# Study Guide: Side-Chain Swaps in a Binder for a GNAT Family Acetyltransferase

The target is an acetyltransferase of the GNAT family from Loktanella.

Target sequence: MTPCIRPYDVADAGALASIFYRAVRIGAAGHYTPVQLADWAPEVRSAEAYADRLAGLDTWVARVDGVPAGFLSLSDGHHIDLLFVDPAQIGRGLAFALYRHLLAELTGRPVARLTVEASAQSRTFFRRQGWNETGQRTRGTGAAAIVTTLMAYDLPPPGG

Starting binder sequence: QYDDLLESDEEYRRARREAEESGELNDPSSPAGRRVRAARRAFYRAIRRAFRRTEQSGGSSSEVAALRRLLSSLGLSSDQLRLLLQPSIV

Folding the sequences together gives this model.
């Protein structure tokens, strides 16, 4: 079934909180230790709390058979704030589909450059899309610390 | 430096006072309750924007700590701060 990508509705917030938690704790387990994963995603947030986290972001939800399976959020018109896929749906190209949908949504907008702070896992995804690495950052302390990769993608000038 | 954030805090506080006066503070389907929810989300959006600016400008730990102290002074709980100041790792 081809995924259906639609704008986020606040009723999705609980499902997206669960997807974030599973994507980190299960989906990123090949890249990080349990201590690192627990610091990044310590618990499943309530629907209301996650809706507050998503407030003011442009968010799109990918659904498979009517069920939320992934999402992408854009902050400040240029920064990919969140991009997560339910690990149960890996292998369906959902991250790529969400990314292509974002690019289509940006048509005509005055944005010259996209940015992201990538985990070890998503770094590979963005490199495949032609993004450039622009730096690194360390998040957290001690045994929980993870190194992230800052990345950017220059967009073509807005078409006439 | 934080003018938009402080303005949205004032608007949120005003919306809450109006809903309290009308008895609708805890009724999110009411007109005043809907205004409270909208103002809360605008305030939280301003917080995320301020945090994002701190990260974009090289984000020293002292700048994040200053934002955290301001937000605590506005009454946000440790749990709210942990959620709203969560890094944007993808």
């Amino acid at each position: 079934m081809t995924p259906c990508i639609r704008p986020y509705d606040v009723a999705d917030a609980g499902a997206l909180a669960s997807i974030f938690y599973r994507a980190v704790r299960i989906g990123a387990a090949g890249h990080y230790t349990p201590v690192q994963l627990a610091d990044w995603a310590p618990e499943v947030r309530s629907a209301e709390a996650y809706a507050d986290r998503l407030a003011g972001l442009d968010t799109w939800v990918a659904r498979v058979d009517g069920v939320p399976a992934g999402f992408l959020s854009l902050s400040d018109g240029h920064h990919i704030d969140l991009l997560f896929v339910d690990p149960a749906q890996i292998g369906r190209g959902l991250a790529f589909a969400l990314y292509r949908h974002l690019l289509a949504e940006l048509t005509g907008r005055p944005v010259a450059r996209l940015t992201v702070e990538a985990s070890a896992q998503s770094r590979t995804f963005f490199r495949r899309q032609g993004w450039n690495e622009t730096g690194q950052r360390t998040r957290g302390t001690g045994a929980a610390a993870i190194v992230t990769t800052l990345m950017a993608y220059d967009l073509p000038p807005p078409g006439g | 430096q934080y003018d938009d954030l402080l303005e949205s805090d004032e608007e949120y506080r005003r919306a809450r006072r109006e809903a309290e006066e009308s008895g609708e503070l805890n009724d999110p389907s009411s007109p005043a309750g809907r205004r409270v929810r909208a103002a809360r989300r605008a305030f939280y959006r301003a917080i995320r924007r301020a945090f994002r600016r701190t990260e974009q400008s090289g984000g020293s730990s002292s700048e994040v700590a200053a934002l955290r102290r301001l937000l605590s002074s506005l009454g946000l709980s440790s749990d709210q701060l942990r959620l709203l100041l969560q890094p944007s790792i993808v």

The structures and the outcomes described here are all computed, not measured, and real binding may differ.

## R16→K + D79→E

**Problem:** The starting binder is the first reference. One design makes two swaps: R16→K on helix 1 and D79→E on helix 4. Both keep the charge of the original side chain. How does the design compare?

**Solution:** The design is predicted to bind better, and it becomes the reference. Position 16 has no steady contact with the target before or after. At position 79, D only grazes the target's R45, while E rests against the target's A49. The longer acidic side chain may simply reach further, but the swaps were made together, so neither can be credited alone.

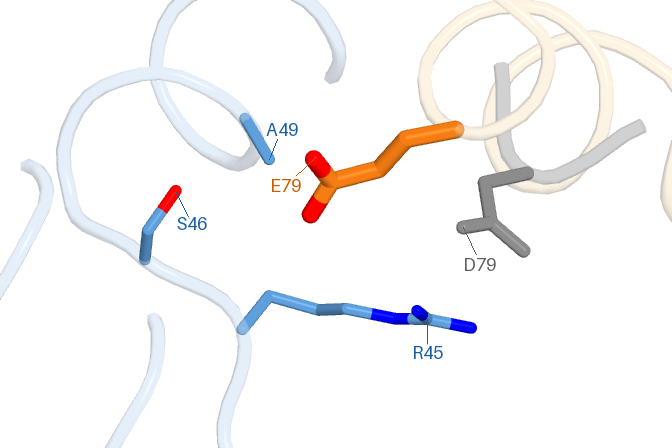
Close-up of D79→E, with the old side chain in gray, the new one in orange and the target's R45, S46 and A49 in blue. Dashes in these pictures mark polar contacts in a single prediction; the text goes by what most predictions agree on, which may be fewer bonds.

## E55→D

**Problem:** E55 sits on helix 2 of the binder. The swap E55→D keeps the negative charge but shortens the side chain. What happens to predicted binding?

**Solution:** Predicted binding is improved, and D55 is carried forward. E55 forms a salt bridge with the target's R139, and its backbone hydrogen-bonds to the target's R137. D55 keeps both and adds a salt bridge with R137. An acid that pairs with two arginines instead of one is a likely reason for the gain, even though the target's acidic E117 is close by.

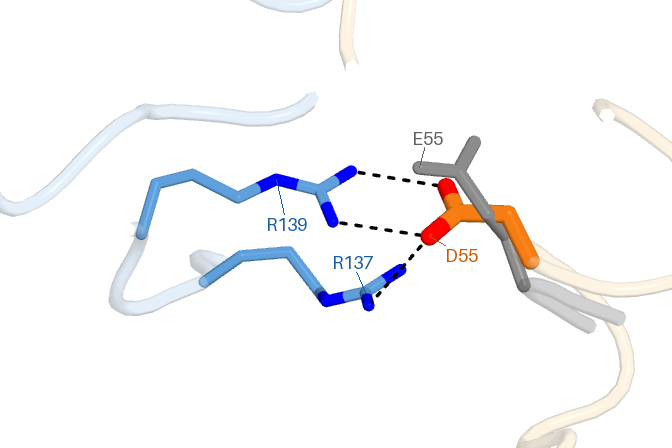
Close-up of E55→D, with the target's R137 and R139 drawn.

## R48→M + R52→Y

**Problem:** Two arginines on helix 2 are replaced together: R48→M and R52→Y. Both swaps remove a positive charge. Does the design hold up against the reference?

**Solution:** This design is predicted to bind far worse, and the reference stays as it was. In the reference, R48 forms a salt bridge with the target's D81, and R52 hydrogen-bonds to the target's H79 and lies against it. The model cannot place the new design on the target with confidence, so its contacts can't be read. Lost charge is a plausible cause, since neither M nor Y can form a salt bridge with D81, but the pair doesn't show which swap matters more.

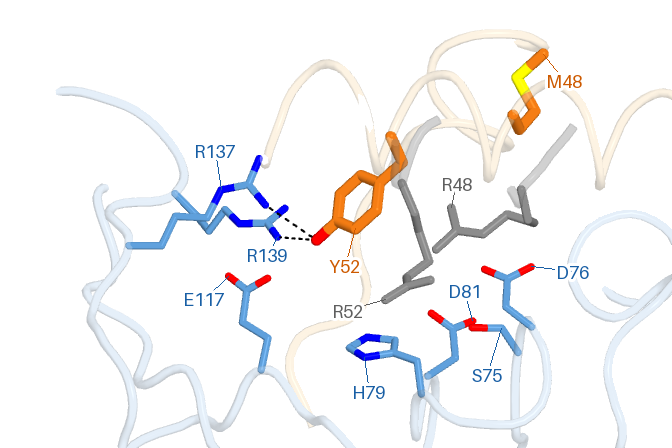
Close-up of R52→Y and R48→M, with the target's S75, D76, H79, D81, E117, R137 and R139 drawn.

## R52→E + E79→F

**Problem:** This design reverses the charge at one position, with R52→E on helix 2, and removes a charge at another, with E79→F on helix 4. How does it fare?

**Solution:** The pair is predicted to weaken binding by a large margin, so neither swap is kept. The reference has R52 hydrogen-bonded to the target's H79, and E79 hydrogen-bonded to the target's S46 and resting against A49. Once more the model finds no placement it trusts. One inference is that E52 brings a negative charge toward an acidic part of the target, which includes D76 and D81. The share due to F79 remains unknown.

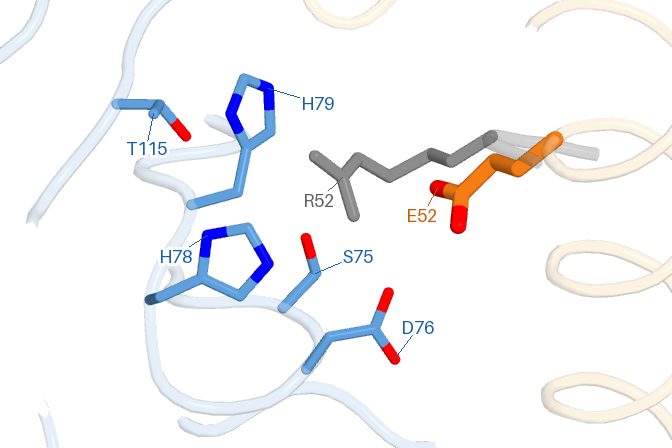
Close-up of R52→E, with the target's S75, D76, H78, H79 and T115 drawn.

## F51→Y + R82→D

**Problem:** F51→Y adds a hydroxyl group on helix 2, and R82→D reverses a charge on helix 4. What do the two do together?

**Solution:** Together they are predicted to strengthen binding, and both pass into the reference. R82 sits near the target's R45, positive beside positive. D82 forms a salt bridge with that same R45, which is the clearest likely reason for the gain. F51 has no steady target contact, and Y51 only grazes the target's R139. Still, the swaps aren't tested apart.

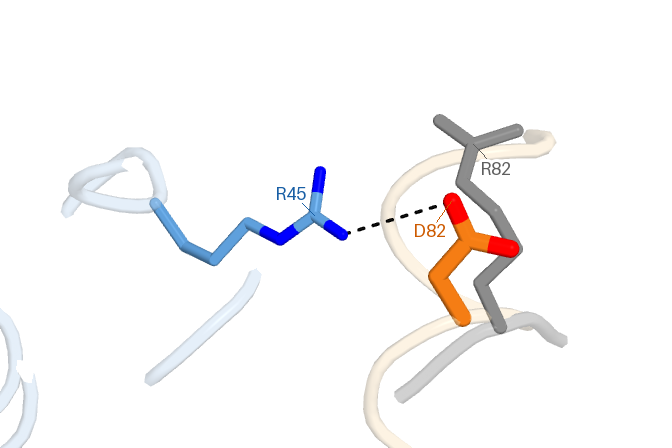
Close-up of R82→D, with the target's R45 drawn.

## L6→R + A66→E

**Problem:** L6→R on helix 1 and A66→E on helix 3 each put a charged side chain where there was a nonpolar one. Does this shift the prediction?

**Solution:** Predicted binding is essentially unchanged, and the reference stays. Neither position has a steady contact with the target before or after its swap, which probably explains the flat result. The binder's L84 no longer rests against the target's R53, with no visible cost.

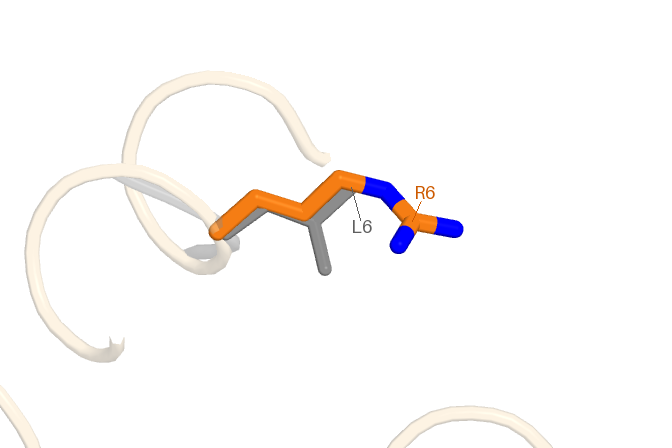
Close-up of L6→R, where no target residue is close enough to be drawn.

## R13→Q

**Problem:** R13 lies on helix 1. The swap R13→Q removes its charge but keeps it polar. Is the design better, worse or level?

**Solution:** It comes out level: predicted binding is about the same, and R13 remains in the reference. Neither R13 nor Q13 has a steady contact with the target, so the lost charge probably has no nearby partner to miss. As in the previous design, L84 loses its contact with the target's R53 at no apparent cost.

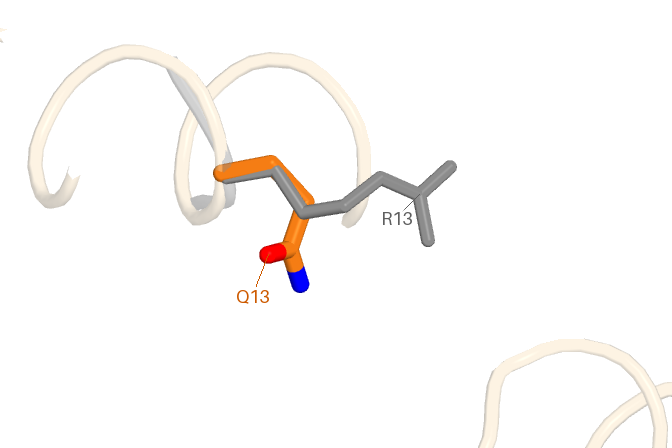
Close-up of R13→Q, where no target residue is close enough to be drawn.

## I89→Y

**Problem:** I89 is in the loop near the binder's C-terminus. I89→Y trades a branched nonpolar side chain for a larger aromatic one. How is binding affected?

**Solution:** No real change is predicted, and the reference keeps I89. I89 lies against the target's W40, S119, R139 and T148. Y89 keeps all four contacts and adds E117 and I146. The aromatic ring is probably large enough to cover the same surface, though the extra contacts bring no predicted gain.

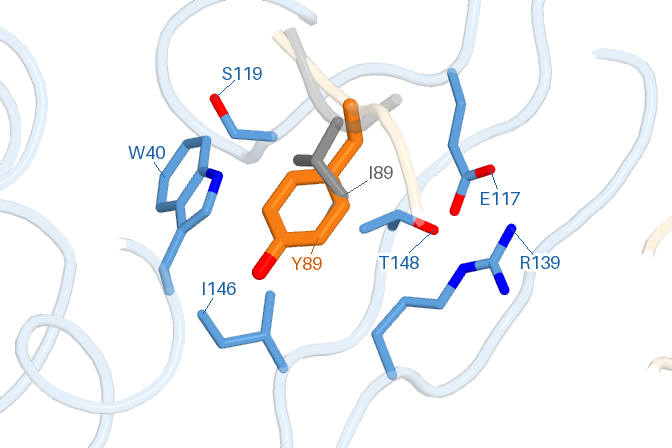
Close-up of I89→Y, with the target's W40, E117, S119, R139, I146 and T148 drawn.

## P87→D

**Problem:** Two residues earlier in the same loop, P87→D replaces a rigid, uncharged residue with an acidic one. What is the effect?

**Solution:** The swap is predicted to diminish binding, so P87 stays. This is surprising from the contacts alone. P87 rests against the target's R139, and D87 does the same while adding a salt bridge with it. L84 loses its contact with the target's R53, but that loss came at no cost in earlier designs. The contacts don't explain this result.

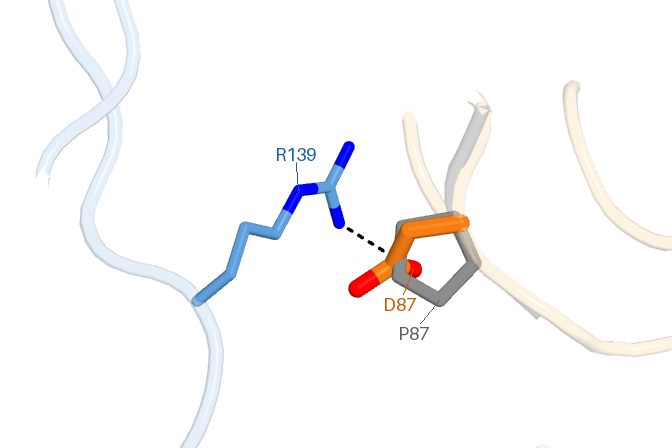
Close-up of P87→D, with the target's R139 drawn.

## I89→T

**Problem:** Position 89 is tried again, this time with a small, polar side chain: I89→T. Does it serve as well as I?

**Solution:** No: the design is predicted to bind far more weakly, and I89 remains. T89 gives up the contacts with the target's W40, R139 and T148. It lies instead against L82 and L83 and hydrogen-bonds to S122 and to the backbone of E117. Elsewhere, the binder's R41 loses its salt bridge with the target's D58. T is probably too small to cover the surface that both I and Y cover.

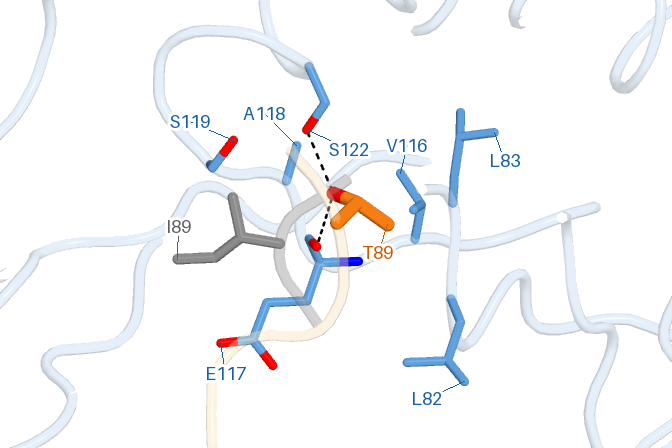
Close-up of I89→T, with the old binder laid onto the new pose and the target's L82, L83, V116, E117, A118, S119 and S122 drawn.

## R52→N

**Problem:** R52 on helix 2 is now swapped alone. R52→N removes the charge and shortens the side chain but leaves it polar. What follows?

**Solution:** Predicted binding is about the same, and R52 is retained. R52 has a salt bridge with the target's D76 and a hydrogen bond to H79, whereas N52 only grazes S75. So much lost contact might be expected to cost something. Perhaps it doesn't because the binder's R45 and R49 still form salt bridges with D76.

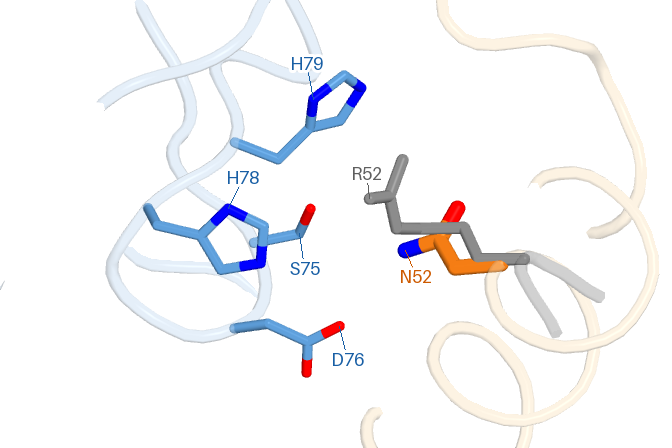
Close-up of R52→N, with the target's S75, D76, H78 and H79 drawn.

## Y44→I + L83→F

**Problem:** Y44→I on helix 2 removes an aromatic ring and its hydroxyl, while L83→F on helix 4 adds a ring. Do the two balance out?

**Solution:** They don't; the design is predicted to bind far worse, and the reference holds. Y44 hydrogen-bonds to the target's D52 and lies against D52 and A55, but I44 touches only D52. F83 keeps its contact with the target's R45, A49 and R53, yet loses Y50 and the backbone hydrogen bond to R53. The binder's R41 also loses its salt bridge with D58. I cannot replace the hydrogen bond of Y44, a likely part of the cost, but the swaps can't be separated here.

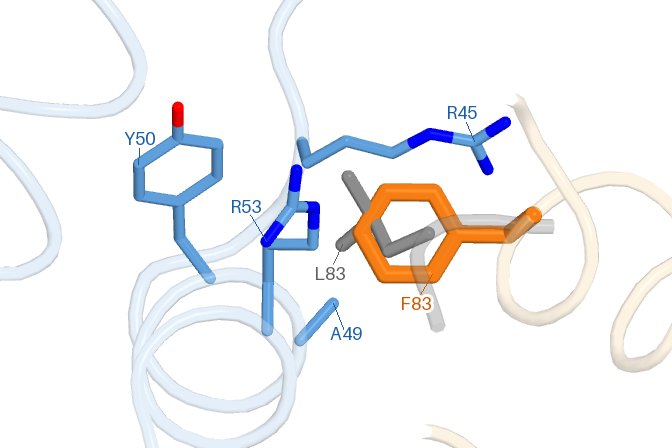
Close-up of L83→F, with the target's R45, A49, Y50 and R53 drawn.

## Y44→T + R52→E

**Problem:** Both swaps fall on helix 2. Y44→T leaves a much smaller side chain that still has a hydroxyl, and R52→E reverses a charge. How does the pair do?

**Solution:** The pair is predicted to reduce binding sharply, and neither swap is kept. T44 still rests against the target's A55 but loses D52 altogether. E52 sits near the target's D76 and D81, negative beside negative. Since neutral N52 was tolerated, that repulsion is a reasonable suspect, though Y44→T may share the blame.

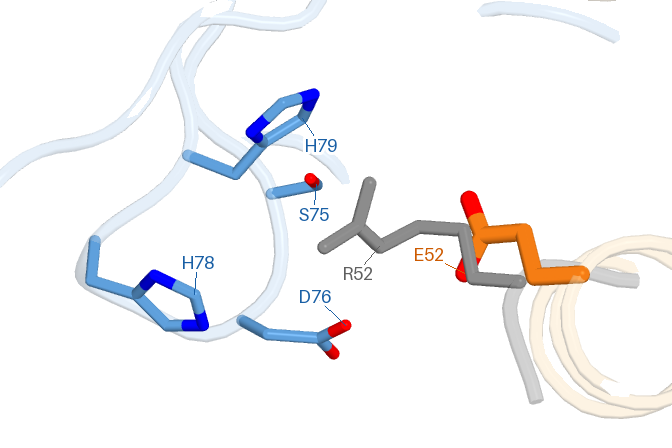
Close-up of R52→E, with the target's S75, D76, H78 and H79 drawn.

## Y44→L

**Problem:** Y44→L is tried by itself. L is nonpolar and of fair size, but it has neither ring nor hydroxyl. Is it an adequate stand-in?

**Solution:** The design is predicted to bind worse, so Y44 stays. L44 still lies against the target's D52 and A55, but the hydrogen bond to D52 is gone, as a nonpolar side chain cannot make one. That is the likeliest reason. Nearby, the binder's R41 loses its salt bridge with D58, and its R45 loses the one with D76.

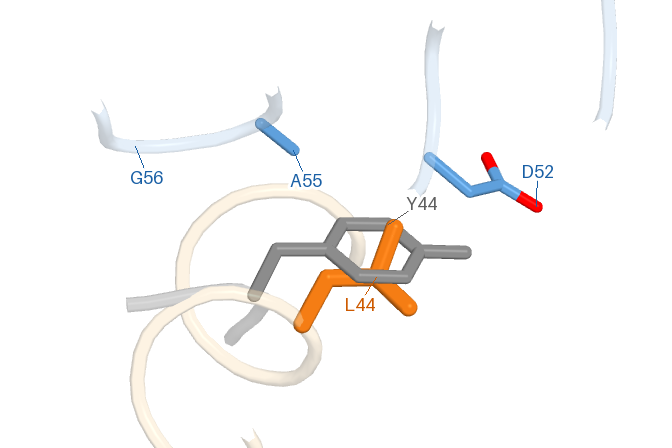
Close-up of Y44→L, with the target's D52, A55 and G56 drawn.

## S88→K

**Problem:** S88→K puts a long, positively charged side chain in the C-terminal loop. Does the added charge help or hurt?

**Solution:** Neither, as far as the model can tell: predicted binding is unchanged, and S88 is kept. S88 hydrogen-bonds to the target's H79 and touches D81. K88 loses that hydrogen bond and lies against D81 and the like-charged R53. The binder's R48 gives up its salt bridge with D81 but gains hydrogen bonds to the backbone of the target's R53 and A55, so losses and gains may roughly cancel.

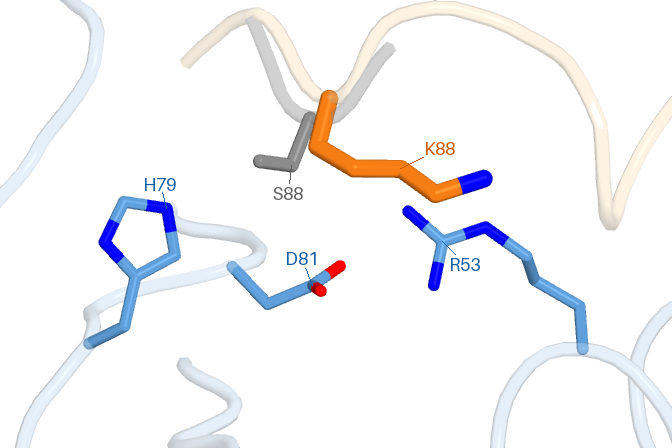
Close-up of S88→K, with the target's R53, H79 and D81 drawn.

## R48→L + E79→K

**Problem:** R48→L on helix 2 removes a positive charge, and E79→K on helix 4 turns a negative one positive. Where does this leave the design?

**Solution:** It is predicted to bind much more weakly, and the reference is unaltered. L48 loses the salt bridge with the target's D81 and rests against D52. K79 loses the hydrogen bonds to S46 and the contacts with R45 and A49, and only grazes E43. The whole binder shifts on the target. Both swaps give up well-matched polar contacts, the probable cause, but their shares can't be told apart.

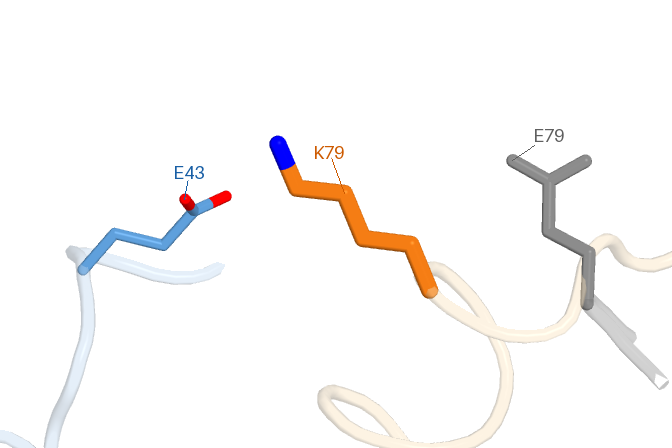
Close-up of E79→K, with the old binder laid onto the new pose and the target's E43 drawn.

## The Best Design

The best design is the reference as it now stands, carrying R16→K, D79→E, E55→D, F51→Y and R82→D. It is predicted to bind far more tightly than the starting binder.

Final binder sequence: QYDDLLESDEEYRRAKREAEESGELNDPSSPAGRRVRAARRAFYRAIRRAYRRTDQSGGSSSEVAALRRLLSSLGLSSEQLDLLLQPSIV

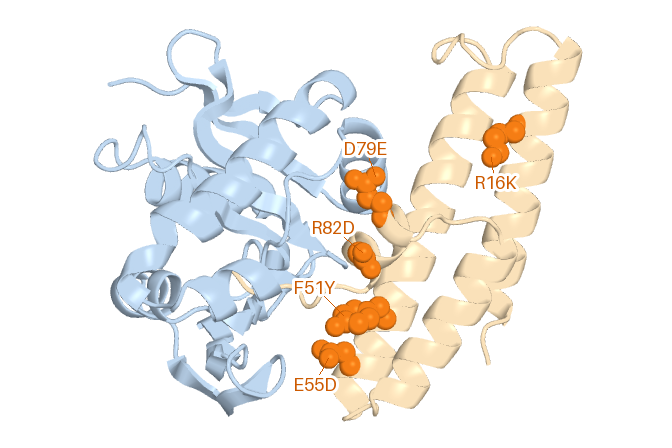
The whole final complex, with the target in pale blue, the binder in pale orange and the side chains that differ from the start as orange spheres.

## What This Target Wants From a Binder

The predictions favor charges that match the target's own. Helix 2 of the binder faces the target's acidic D52, D58, D76 and D81 with a row of arginines. R48 looks important, as both designs that replaced it fared far worse, though each also carried a second swap. Position 52 is more forgiving: neutral N is tolerated alone, while both designs with E there did badly alongside other swaps.

Where the target is basic, acids are favored. D55 suits R137 and R139, and this is the best-supported gain because it was tested alone. E79 and D82 fit the region around the target's R45, but each arrived with a partner swap. An acid near an arginine is no guarantee, however, as P87→D shows.

Position 44 favors Y, which both touches D52 and hydrogen-bonds to it. L alone is predicted to be worse, and I and T did badly in pairs. Position 89 needs bulk: I and Y do equally well, while small T is strongly disfavored. L83 is best left alone, though its one swap was never isolated.

Positions 6, 13 and 66 lie away from the target and appear free to vary, and S88 tolerates K. The main things to avoid are acids facing the target's acidic patch, lost arginines at position 48, and small side chains at position 89.